Fitting a minibinder to a heavy metal transporter

A phenylalanine sat on a strand of the target with acidic residues on either side, an oily ring in charged company. The target was a heavy metal transporter from Anaerolineaceae, or possibly one domain of it, and its partner was an 84-residue minibinder. However plausible they look, all the structures and binding effects here were computed, not measured.

Target sequence: METKTYSIPNIHCMHCIKRIQEAVLAIEGVDFAEADLVSLSLTVDFEAPASDQIIRQTLEGIGYPATV

Starting binder: MSRREIEAYADRFVEALRRGEASPREVGREVANMPISRQDLRALFRAMRLRADALGSARVREAVQRFRAAGLDLWQEKQRRAQD

That ring was target Phe32. In the starting model, the binder's third helix lay against it and extended arginines to target Asp31, Glu34, Asp45 and Glu47. The binder's fourth helix ran along a helical stretch of the target, from Met14 to Ala26. Each variant was made from the best design so far, called the parent, and compared with it. Only an improvement replaced the parent.

The p.Arg42Leu change was predicted to hurt binding badly. On the third helix, Arg42 had rested against target Phe32 and formed a salt bridge with target Asp45. Leucine offered no charge for that pairing, and the binder settled into a different orientation, with Leu42 against target Leu25.

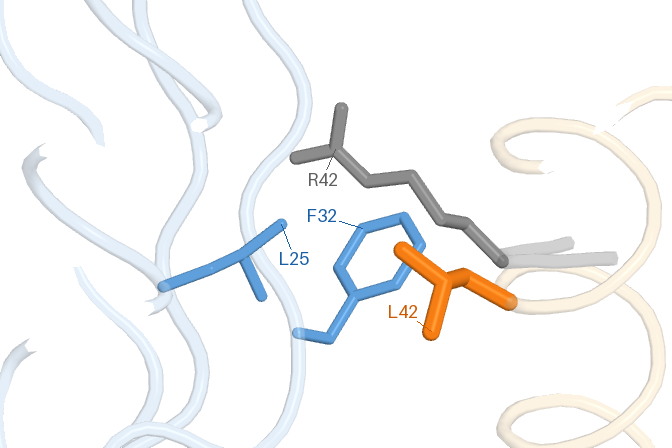
The p.Arg42Leu site near target Leu25 and Phe32, with the parent superimposed on the variant, the old side chain gray, the new one orange and target residues blue. In every panel, a dashed line is a polar contact in that particular model; only those that persist from model to model count as bonds in the text.

Relative to the parent, p.Arg46Phe weakened the modelled association with the target. Arg46, a turn further along the same helix, had touched target Met1 and paired with both Asp31 and Glu47. Phenylalanine kept only some packing against Asp31, and a bulky ring may have been a poor match for these acidic loops.

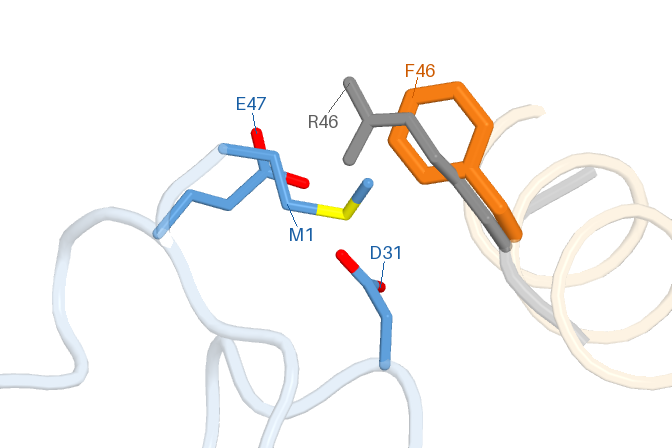
The p.Arg46Phe mutation beside target Met1, Asp31 and Glu47.

The p.Arg38Met variant was a weaker predicted binder than the parent. Arg38, also on the third helix, had lain against target Glu34 and formed a salt bridge with it. Methionine preserved the packing and even reached target Phe32, which suggested that the charge pair was worth more than the added nonpolar contact.

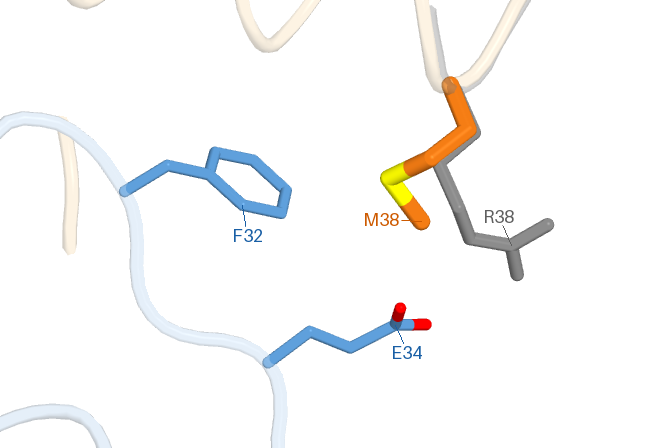
The p.Arg38Met mutation with target Phe32 and Glu34.

When p.Leu72Gln was evaluated for binding, the prediction was strongly unfavorable. From the fourth helix, Leu72 had nestled against target Gln21 and Phe32, whereas glutamine retained only Phe32. A polar amide is costly to shield from water, which probably made it a poor substitute beside the ring.

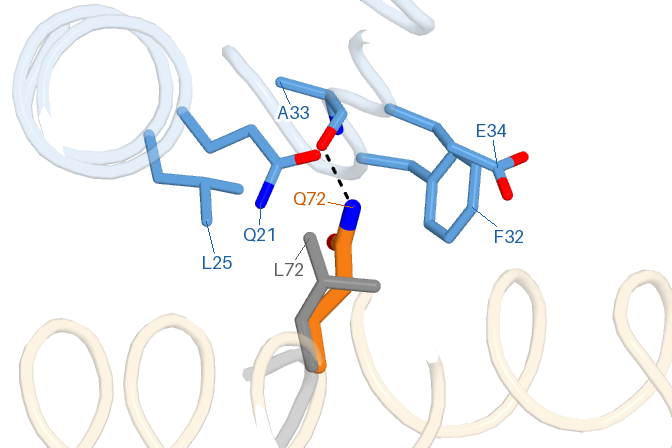
The p.Leu72Gln mutation among target Gln21, Leu25, Phe32 and Glu34.

I'd call p.Arg42Trp a heavy loser for predicted binding. Where arginine had engaged target Phe32 and Asp45, tryptophan left the binder without a reliable placement, so its contacts could not be read. A large aromatic surface apparently could not stand in for a flexible, positive side chain.

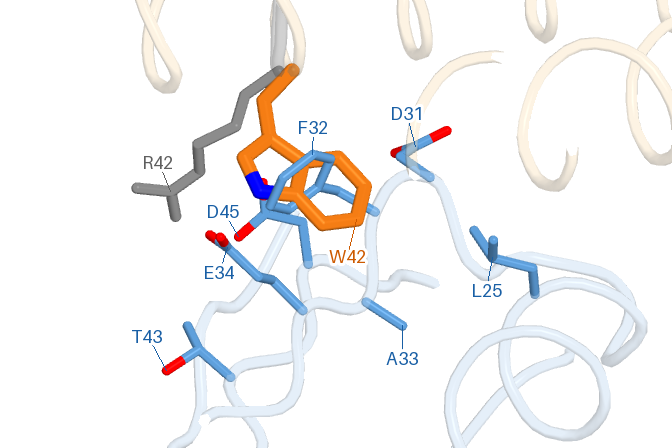
The p.Arg42Trp variant overlaid on the parent's pose, near target Phe32, Thr43 and Asp45.

The p.Arg4Ala change was about neutral for computed binding. Neither side chain at this first-helix position made lasting contact with the target. Elsewhere, binder Ala69 gained packing against target Glu22 and binder Gln76 a hydrogen bond to target Glu34, but with no clear benefit, and the mutation was not kept.

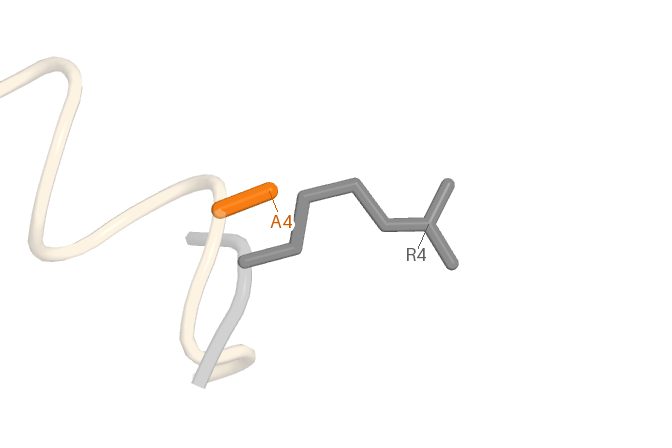
The p.Arg4Ala mutation, with no target residue near enough to draw.

Compared with the parent, p.Arg46Asp greatly weakened the predicted association. The salt bridges to target Asp31 and Glu47 disappeared, along with the Met1 contact, and the new carboxylate sat close to Asp31. Repulsion between like charges would explain why aspartate fared even worse than phenylalanine had.

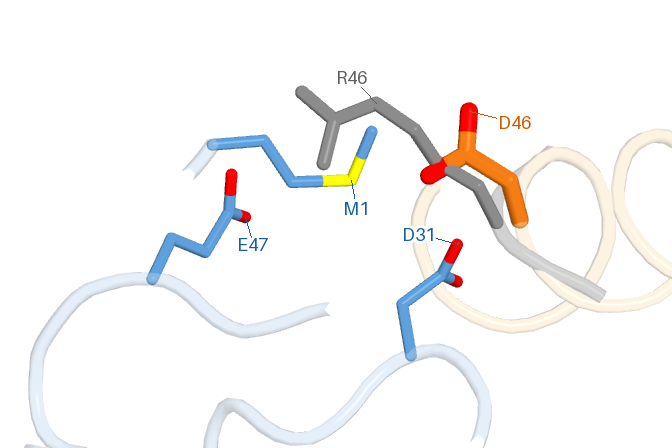
The p.Arg46Asp mutation facing target Met1, Asp31 and Glu47.

The p.Arg42Asn variant was modelled as a far weaker binder than the parent. No trustworthy arrangement of the complex emerged. Asparagine is polar but short and uncharged, so it presumably could replace neither arginine's reach across target Phe32 nor its attraction to Asp45.

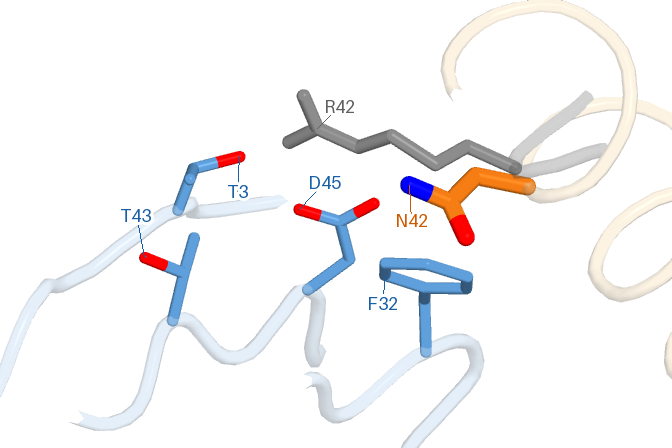
The p.Arg42Asn variant placed on the parent's pose, with target Thr3, Phe32, Thr43 and Asp45.

For p.Phe45Met, the computed verdict on binding was unfavorable. Both side chains leaned from the third helix onto target Phe32, so the contacts alone did not explain the loss. Perhaps one rigid ring fitted the other better than a flexible methionine could.

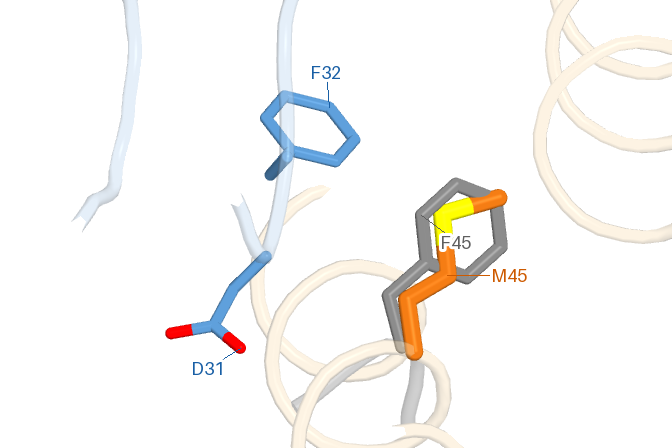
The p.Phe45Met mutation next to target Asp31 and Phe32.

I'd call p.Gln65Lys a winner for predicted binding. Gln65 on the fourth helix had packed against target Ala26, while lysine only grazed Leu25 and Ala26. Binder Arg49 also lost its packing against target Asp31, and binder Arg68 its hydrogen bond to that residue's backbone. None of this explained the gain, though a positive charge near target Glu22 and Glu28 may have helped. This variant became the parent.

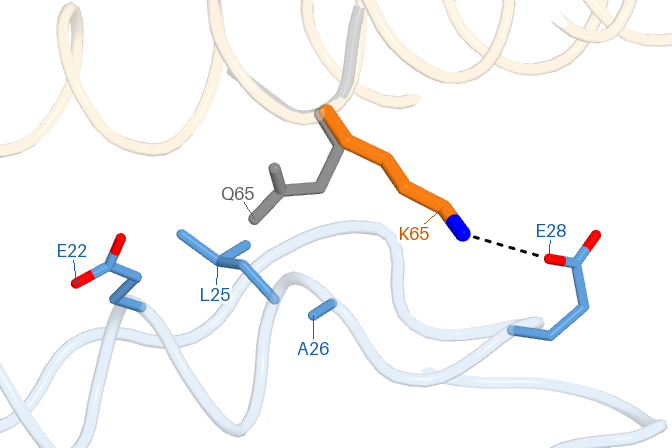
The p.Gln65Lys mutation near target Glu22, Leu25, Ala26 and Glu28.

Together, p.Asp40Glu, p.Gly71Ala and p.Asp73Glu were predicted to help binding. Position 40 on the third helix and position 71 on the fourth had no persistent target contact before or after. Glu73 preserved the aspartate's packing and salt bridge with target Lys18, and binder Leu72 gained a contact with target Glu34. Alanine and glutamate generally favor helices more than glycine and aspartate do, so a steadier binder was one possible explanation, but no single mutation could be credited. All three were carried forward.

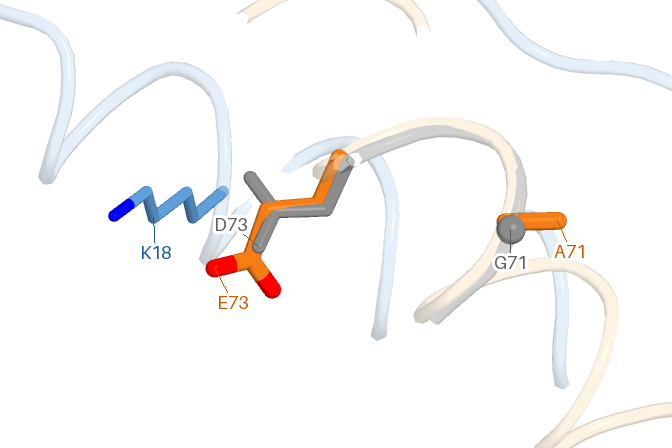
The p.Asp73Glu and p.Gly71Ala mutations with target Lys18.

Relative to this new parent, p.Arg38Met sharply weakened the modelled association. As before, methionine traded the salt bridge with target Glu34 for contact with Phe32. This time binder Leu72 also lost its newly acquired packing against Glu34, which may have contributed to the larger penalty.

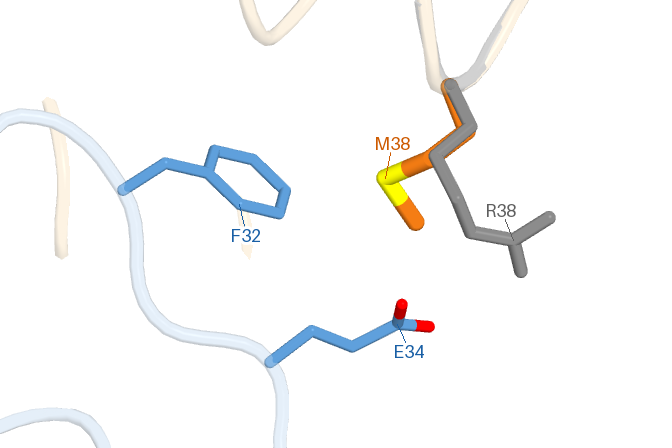
The p.Arg38Met mutation in the updated parent, beside target Phe32 and Glu34.

The variant combining p.Arg49Tyr, p.Lys65Glu and p.Arg80Met was a much weaker predicted binder than the parent. On the third helix, position 49 exchanged salt bridges with target Asp31 and Glu47 for packing against Gly29. In this parent, Lys65 had bridged to target Glu28 and hydrogen-bonded to the Ala26 backbone, but glutamate merely packed against Ala26. Met80, on the fourth helix, touched target Met14 as arginine had. Binder Arg68 also swapped its salt bridge with target Asp31 for a backbone hydrogen bond. Stripping so much positive charge from opposite an acidic surface was the likely problem, though the blame could not be divided.

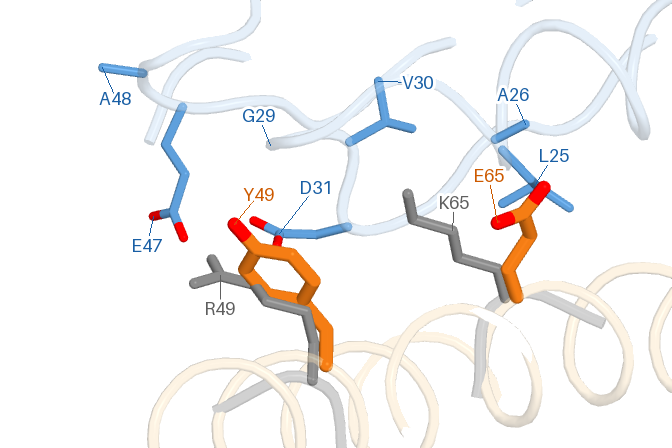
The p.Arg49Tyr and p.Lys65Glu mutations around target Ala26, Gly29, Asp31 and Glu47.

On evaluation, p.Arg68Met received a favorable binding prediction. Arg68 on the fourth helix had looked well connected, with hydrogen bonds to the backbone of target Leu25 and Val30 and a salt bridge to Asp31. Methionine kept only the packing against Leu25. Meanwhile binder Phe45 gained contact with target Asp31, binder Leu41 left target Phe32, and binder Lys65 lost its bridge to target Glu28. Fewer polar contacts hardly explained an improvement, but perhaps they had never repaid the cost of drawing arginine out of water. Met68 joined the parent.

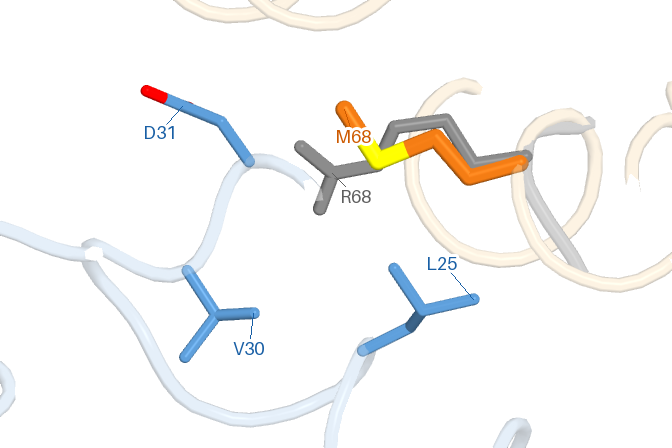
The p.Arg68Met mutation alongside target Leu25, Val30 and Asp31.

The p.Arg46Pro change was roughly neutral for predicted binding. Proline touched target Asp31 but gave up the Met1 contact and the salt bridges to Asp31 and Glu47. The contacts did not explain this tolerance, especially for a residue that tends to disturb helices. At least in this parent the bridges seemed dispensable, so the earlier losses here may have owed more to what phenylalanine and aspartate introduced. Arg46 stayed.

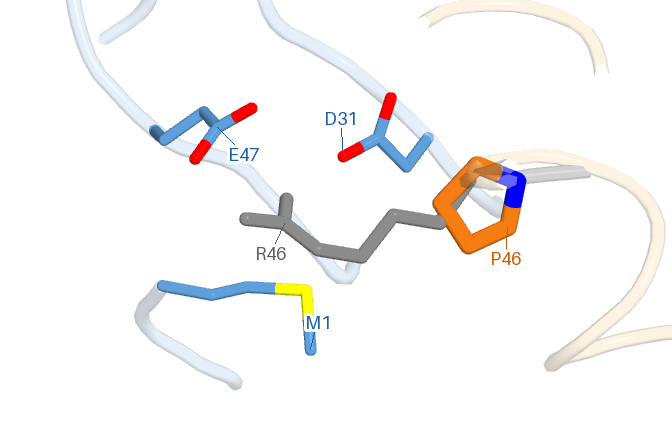
The p.Arg46Pro mutation with target Met1, Asp31 and Glu47.

Against the same parent, p.Arg42Glu severely weakened the computed association. The binder could not be positioned with any certainty, leaving no new contacts to inspect. An acid in place of the arginine that had paired with target Asp45 probably turned attraction into repulsion.

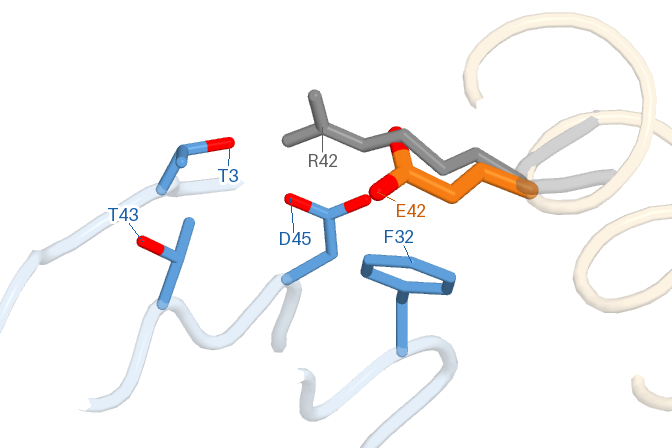
The p.Arg42Glu variant superimposed on the parent's pose, near target Thr3, Phe32, Thr43 and Asp45.

The variant carrying p.Arg49Tyr alone was expected to bind more weakly than the parent. Tyrosine lay against target Gly29 and Asp31 and hydrogen-bonded to the Gly29 backbone, but the salt bridges to Asp31 and Glu47 were gone. Other contacts shifted too, with binder Leu72 coming off target Phe32 and binder Phe45 off target Asp31. The new interactions apparently did not make up for the lost charge and disturbed packing.

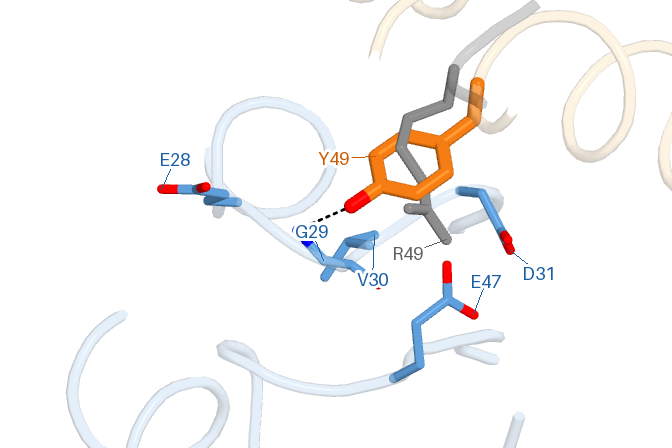
The p.Arg49Tyr mutation among target Gly29, Asp31 and Glu47.

I'd call p.Met68Phe a loser for modelled binding. Phenylalanine touched target Leu25 just as methionine had, while binder Leu41 and Arg49 regained packing against target Phe32 and Asp31, respectively. The contacts gave no clear reason for the decline. The spot may have suited a pliable nonpolar chain better than a rigid ring.

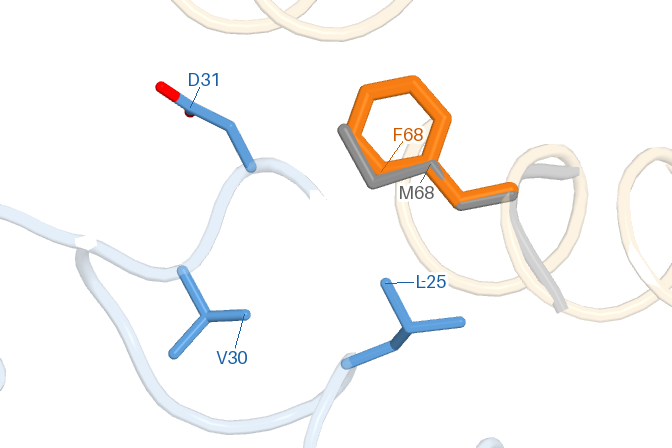
The p.Met68Phe mutation beside target Leu25, Val30 and Asp31.

The combination of p.Arg42Lys, p.Arg46Asn and p.Arg49Asn was predicted to hurt binding. Lys42 maintained both the packing against target Phe32 and the bridge to Asp45. Asn46 made no stable contact and Asn49 only brushed target Val30 and Asp31, so neither paired with Asp31 or Glu47. Binder Phe45, Leu72 and Gln76 also lost contacts with target Asp31, Glu34 and Ala35, respectively. The shorter, neutral asparagines were plausible culprits, but lysine was never tested alone at position 42.

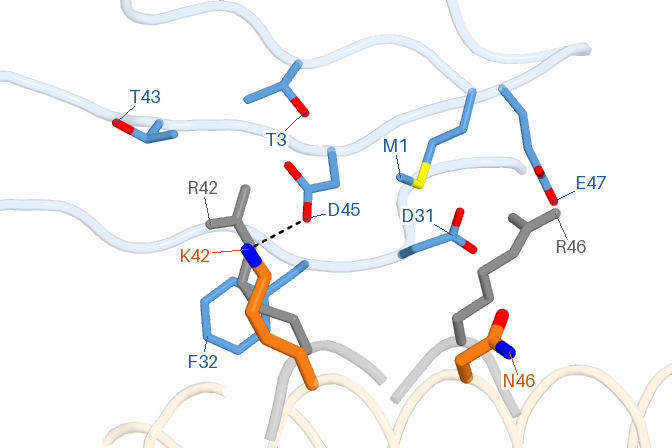
The p.Arg42Lys and p.Arg46Asn mutations facing target Asp31, Phe32, Asp45 and Glu47.

The best design overall carried p.Asp40Glu, p.Gln65Lys, p.Arg68Met, p.Gly71Ala and p.Asp73Glu. It was predicted to bind far better than the starting binder, with a confidently modelled interface.

Final binder: MSRREIEAYADRFVEALRRGEASPREVGREVANMPISRQELRALFRAMRLRADALGSARVREAVKRFMAAALELWQEKQRRAQD

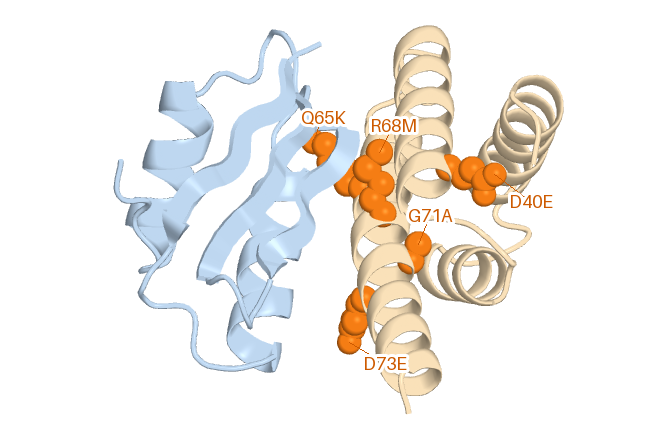
The whole final complex, with the target pale blue, the binder pale orange and side chains that differ from the start as orange spheres.

For this target, the predictions favored long, positive side chains facing the acids around Phe32. Binder Arg42, opposite target Asp45, was especially sensitive, since every single substitution tried there was very costly. Arg38 opposite target Glu34 and Arg49 opposite target Asp31 and Glu47 were also preferred to their neutral replacements. Position 46 was less clear-cut, accepting proline in a later parent but neither phenylalanine nor aspartate in the original. At position 65, lysine did better than glutamine.

Among those charges, the predictions favored nonpolar side chains of particular shapes: an aromatic ring at binder position 45 and leucine at 72 against target Phe32, and flexible methionine at 68 against target Leu25. An acid at binder position 73 met target Lys18, Gln76 met target Gln21 and Ala35, and Arg80 met target Met14, though none was tested in isolation. The things to avoid were acids facing the target's acids, a polar amide at 72, a rigid ring at 68, and trading the salt bridges at 38, 42 or 49 for extra packing.